# Mutations in a minibinder against a Sulfolobaceae methyltransferase-domain protein

The binder covers an exposed strand edge on the target, the long loop that follows it and a neighbouring hydrophobic patch, with charged helix residues around the rim. The target is a methyltransferase type 11 domain-containing protein from Sulfolobaceae, and the binder is a 67-residue miniprotein.

Target sequence: MYRRKPNPYVKLINGDKIIDVGCGSGQNCDQFKGRLVICLDLSLNQLNQARKKGCQNLVQADMEYLPFRDSSVDSLAYIASLHHLRDPSQALGEAQRVLKDKGEILVTVWLVQLKFFFLRRYIIKRSLINGKEVRRFYRLYYPWELKRIMESKGFVTKIYKLYRVNSLLPNNSLYYGIKSTA

Starting binder: MTIEIEVLQRAFVERKPVGMEESLREIEEILAPNGTPNYELLSERRSIDEDGNLVIILDYRVRREVE

In the starting model, the binder's first strand and the loop after it pair with the backbone of target Q56, L58 and Q60. Its helix and the following loop lie across target L36, I38 and F68, while its second and third strands reach target Y65, Q90, E94 and R97.

All structures here are modelled, and every verdict on binding is a prediction drawn from them, not a measurement. Each candidate is made from, and compared with, the best design so far, called the incumbent.

1. R15S/L31K ranks far lower than the starting design. Binder R15, on the first strand, hydrogen-bonds to target N57, and binder L31, in the loop after the helix, rests against target F68. The candidate has no reliable placement, so its contacts are unknown. Putting a charge against an aromatic patch is plausibly costly, but that cannot be separated from the loss of the arginine.

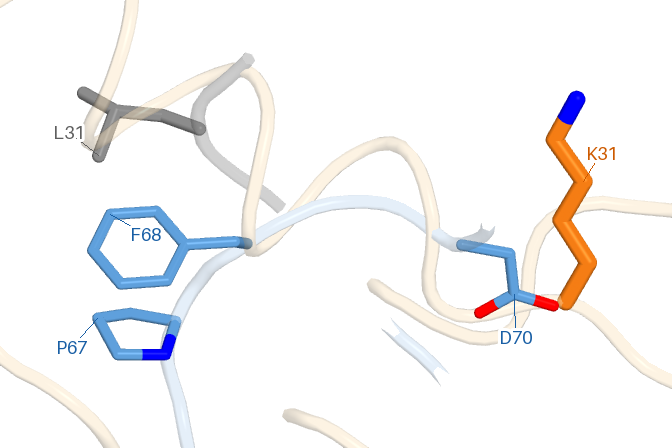
L31K, overlaid on the earlier design's pose, with the old side chain in gray, the new one in orange and target P67, F68 and D70 in blue. The close-ups each come from a single predicted structure, whose polar contacts are dashed; the text goes by what most predictions agree on, which may be fewer bonds.

2. I30F/Y39W underperforms in silico by a wide margin. In the incumbent, I30 on the helix fits against target I38, F68 and S72, while Y39 on the second strand hydrogen-bonds to target E94 and leans on R97. Both replacements are bulkier and may not fit, though the model gives no trustworthy arrangement in which to check either.

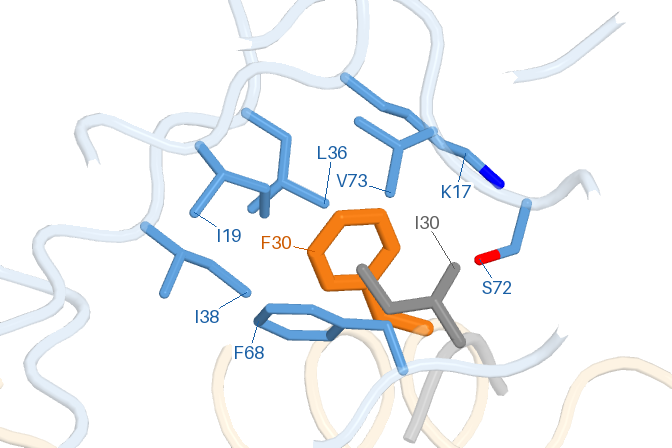
I30F among target I19, L36, I38, F68, S72 and V73.

3. For E14D/R46V, the predicted effect is negative. Binder E14 forms a salt bridge with target R51 and pairs with the backbone of target L58, whereas binder R46 has no consistent partner on the target. That makes the shortened acid the likelier culprit, but the candidate's position is uncertain and the valine could affect the binder's own second strand.

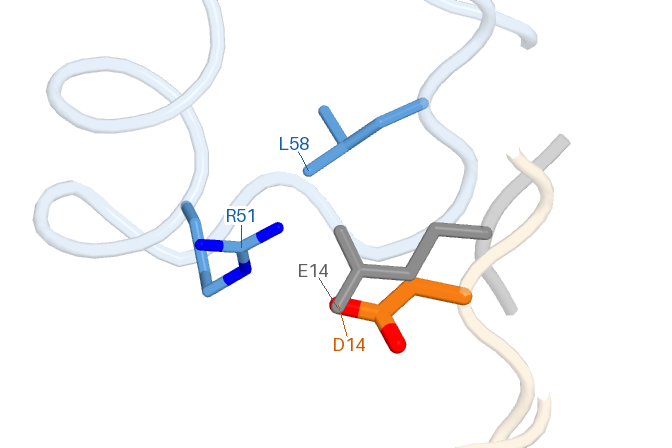
E14D, overlaid on the earlier pose, with target R51 and L58.

4. With A11K, computed binding goes down. Binder A11 sits on the first strand with its methyl group against target P67. A long, charged lysine probably has trouble occupying that space, although the candidate does not dock convincingly enough to show where it goes.

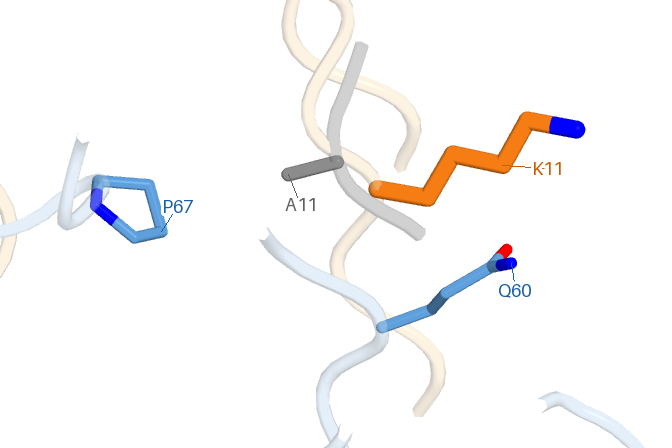
A11K, overlaid on the earlier pose, beside target Q60 and P67.

5. Y39D ranks lower. The mutation removes the ring that lies against target R97 and the hydroxyl that reaches target E94. No dependable complex emerges, but aspartate is presumably too short to do either job, and it may also be repelled by that glutamate. The starting design remains the incumbent.

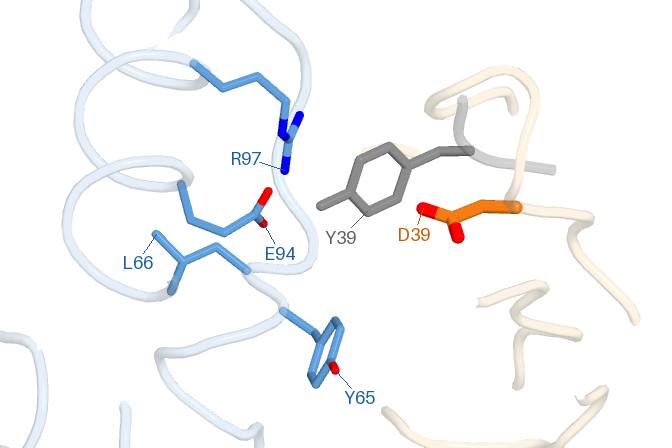
Y39D with target Y65, L66, E94 and R97.

6. F12R strongly outperforms the starting design in silico and becomes the incumbent. The phenylalanine, on the first strand, lies against target Q60 and shares a backbone hydrogen bond with it. Arginine keeps that bond, loses the packing and comes close to the like charge of target R51. Elsewhere, binder R64 gains a hydrogen bond to target Y65. These contacts do not readily explain so large a gain.

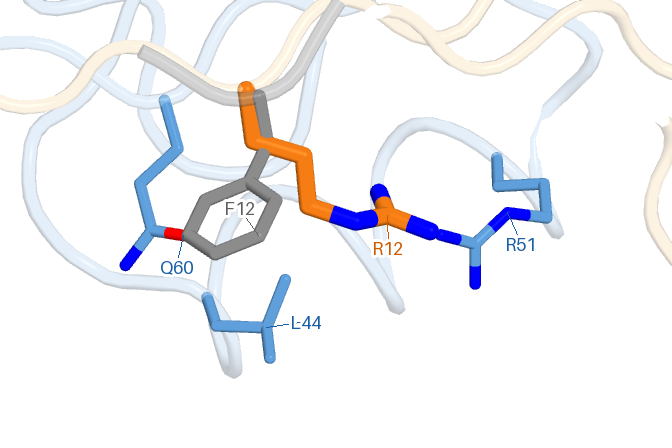
F12R near target L44, R51 and Q60.

7. L58Q/R64H underperforms the new incumbent in silico. Both positions are on the binder's third strand. R64 lies along target Y65 and Q90 and hydrogen-bonds to the tyrosine, while the shorter histidine only grazes them. Binder L58 has just a glancing contact with target P67, which glutamine loses. The arginine's reach looks like the greater loss, although neither mutation is tested alone.

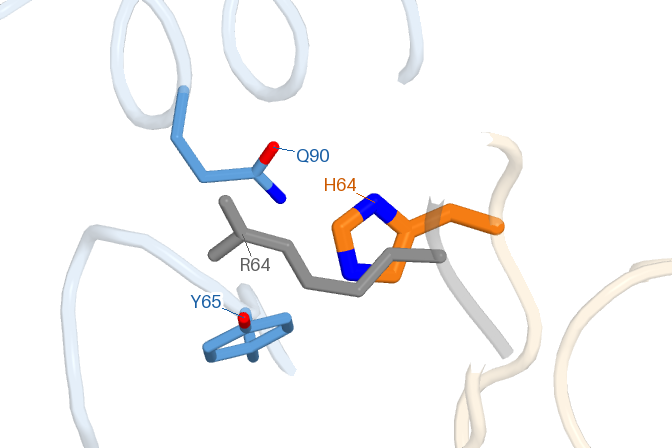
R64H beside target Y65 and Q90.

8. Computed binding falls with E14D/Y39R. Binder D14 keeps the salt bridge to target R51 but no longer packs against it. Binder R39 forms a salt bridge with target E94 and a hydrogen bond to the backbone of target L66, yet it also lies against the positive target R97, with which binder T36 loses contact. Repulsion may offset the new bonds, or the shorter acid may be responsible.

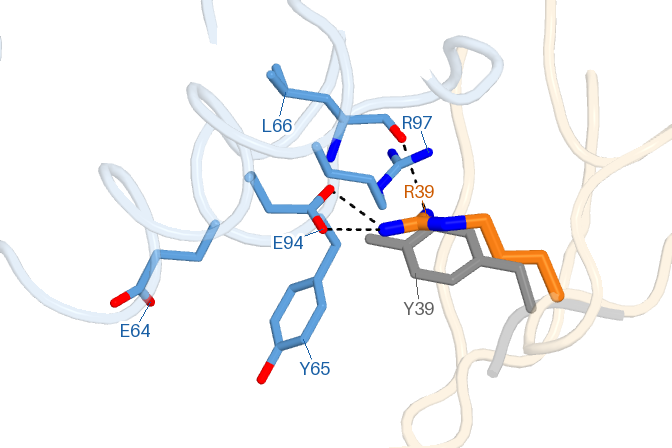
Y39R with target E64, Y65, L66, E94 and R97.

9. A11S has a negative predicted effect. Serine touches target P67 just as alanine does, so the contacts alone give no reason. One reading is that a hydroxyl tucked against the proline ring gives up water without finding a hydrogen-bond partner in return.

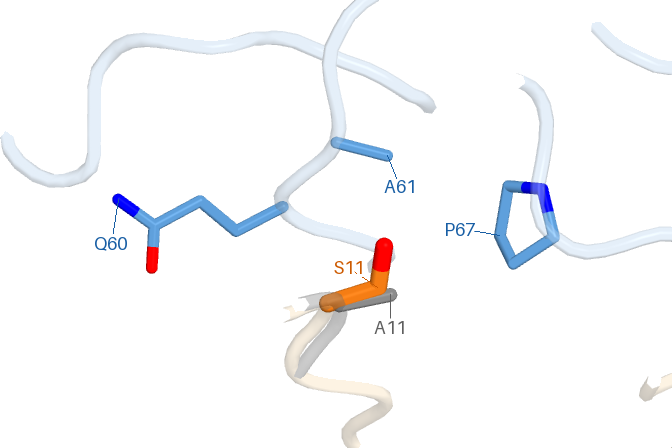
A11S next to target Q60, A61 and P67.

10. E14D on its own ranks below the incumbent. Aspartate retains the salt bridge to target R51, along with the backbone pairing and packing at target L58. It loses the packing against target R51, and binder R12 is no longer close to that charge. Glutamate's extra methylene therefore seems useful beyond simply making an ion pair possible, which fits both earlier candidates containing this mutation.

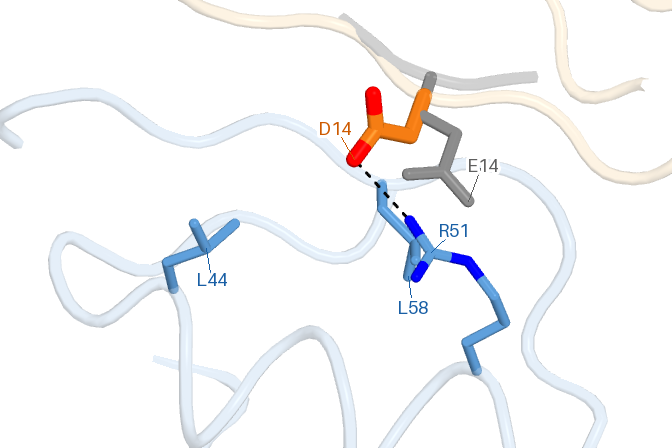
E14D with target L44, R51 and L58.

11. Q9W/L31W sends computed binding sharply down. On the first strand, binder Q9 rests on target Y65, whereas tryptophan meets target L42, A61 and D62 instead. Binder W31 keeps target F68 and adds V59 and P67, while binder T36 loses target R97. Touching more residues does not mean fitting better: the large rings may disturb the seating, though the blame cannot be divided between them.

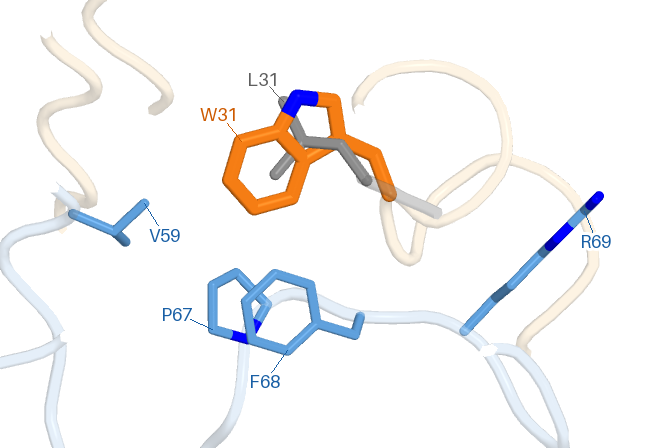
L31W among target V59, P67, F68 and R69.

12. A32V ranks higher and joins F12R in the incumbent. This binder loop residue makes a backbone hydrogen bond with target P67. Valine preserves it and adds side-chain packing against target P67 and F68, although binder T36 loses its contact with target R97. A modest increase in nonpolar bulk, on a backbone already held in place, probably fills the available space.

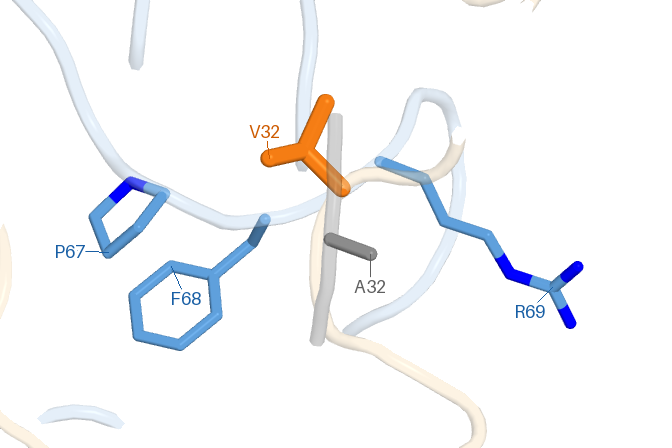
A32V beside target P67, F68 and R69.

13. The predicted effect of Y39A is strongly negative. In the incumbent, the tyrosine hydrogen-bonds to target E94, R97 and the backbone of L66, and also packs against that arginine. Alanine retains only a faint contact with target R97. New contacts from binder N38 to target D70 and from binder Y60 to target L66 do not compensate, suggesting that the tyrosine is an anchor.

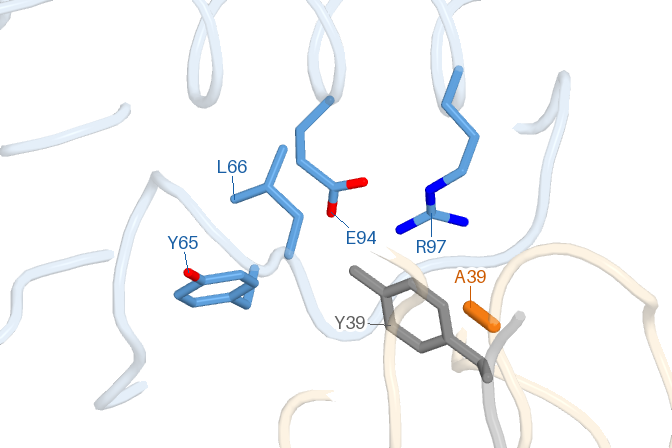
Y39A with target Y65, L66, E94 and R97.

14. Y39I/L58W falls far below the incumbent in rank. Isoleucine merely brushes target L66 and R97, and its side chain cannot make the tyrosine's hydrogen bonds. Binder W58 finds no lasting contact. Binder R12 picks up target L44, while binder P33 loses target R69. The alanine result suggests that removing the tyrosine could suffice, but the tryptophan may contribute.

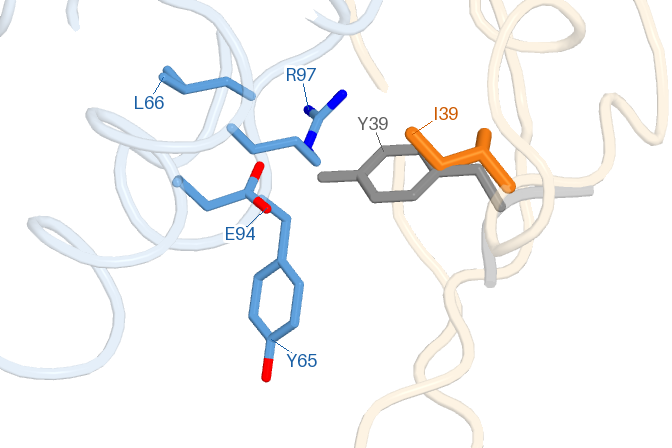
Y39I with target Y65, L66, E94 and R97.

15. A11M underperforms heavily in silico. Methionine still meets target P67, and binder L31 even gains a backbone hydrogen bond to target R69, so no lost contact accounts for the drop. Taken with lysine and serine, the result suggests a tight spot suited to a small nonpolar group, where a longer chain may strain the neighbouring strand pairing.

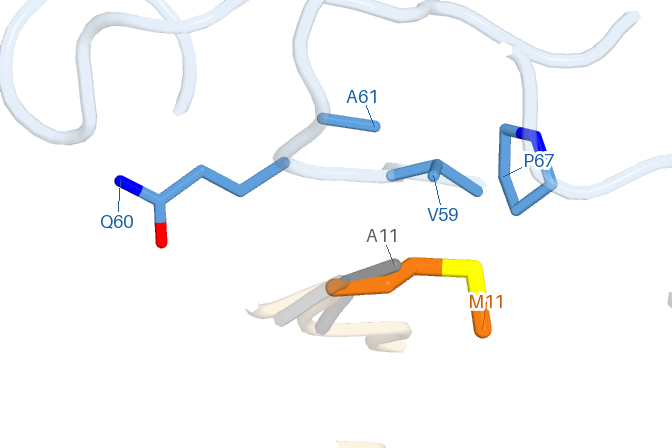
A11M among target V59, Q60, A61 and P67.

16. With R15I/P33D, computed binding goes up substantially, and both mutations are carried forward. Binder I15 gives up the hydrogen bond to target N57 and only skims that residue and Q56. In the binder loop, D33 keeps proline's packing against target R69 and adds a salt bridge. Binder E28 and L31 gain backbone hydrogen bonds to the same arginine, while binder E29 trades its own for a salt bridge with target K17. The network around target R69 is an attractive explanation, but neither mutation is isolated.

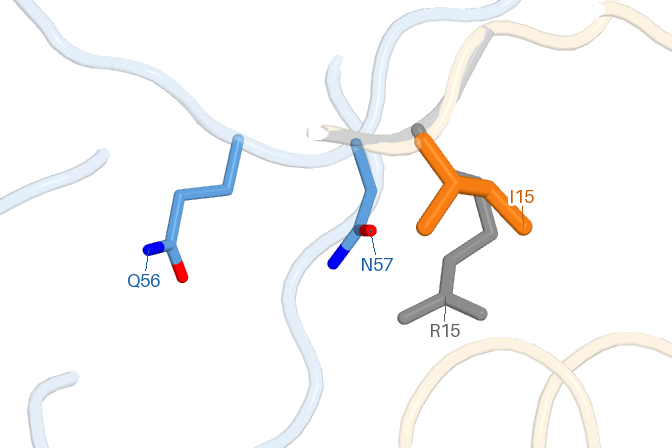
R15I beside target Q56 and N57.

17. E29I leaves computed binding essentially unchanged, and the incumbent stays. This position on the binder's helix loses its salt bridge to target K17 and regains a backbone hydrogen bond to target R69. The two changes may cancel, or the ion pair may be worth little, as is common for those exposed to water.

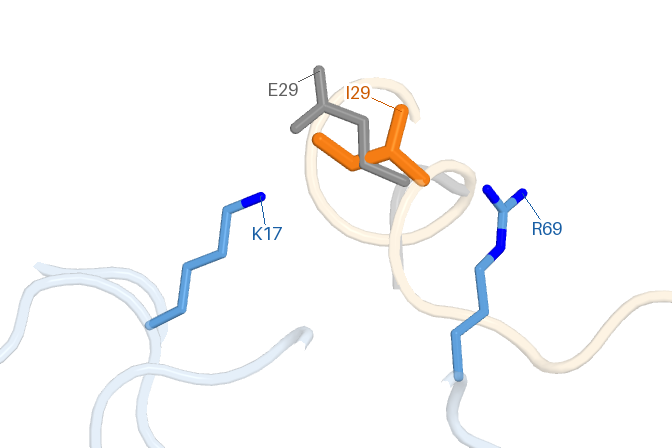
E29I with target K17 and R69.

The best design overall is candidate 16, which carries F12R/R15I/A32V/P33D. It ranks far above the start, and its interface is modelled with confidence.

Final binder: MTIEIEVLQRARVEIKPVGMEESLREIEEILVDNGTPNYELLSERRSIDEDGNLVIILDYRVRREVE

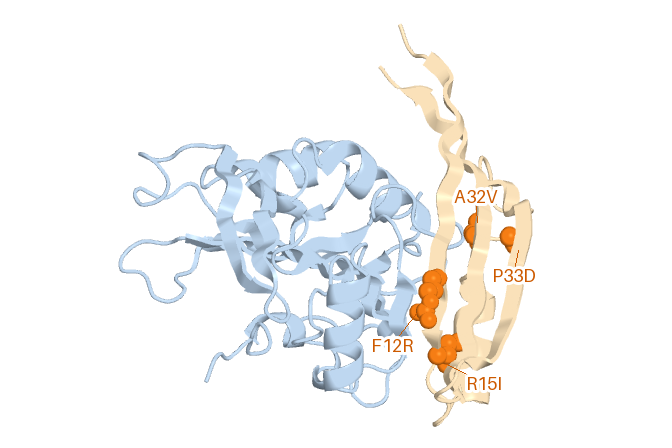
The final complex, with the target in pale blue, the binder in pale orange and the side chains that differ from the start as orange spheres.

The predictions favor a binder that holds this target through two sets of backbone hydrogen bonds: binder positions 12, 14 and 16 pair with target Q60, L58 and Q56, and positions 30 and 32 with target R69 and P67. Along the first strand, they prefer alanine at 11, glutamate over aspartate at 14, and arginine over phenylalanine at 12, the last for unclear reasons. On the second strand they favor tyrosine at 39, which combines packing with hydrogen bonds around target E94 and R97.

Around target F68, the preferred side chains are aliphatic and of moderate size: binder V32 on direct evidence, and I30 and L31 from paired mutations only. Paired mutations also support an acid at binder position 33 facing target R69, together with isoleucine at 15, and keeping binder Q9 and R64 against target Y65. Binder position 29 accepts either glutamate or isoleucine. The predictions argue against adding size or polarity at 11, shortening the acid at 14, replacing the tyrosine at 39 and, more tentatively, placing large aromatic rings at 9, 30 or 31.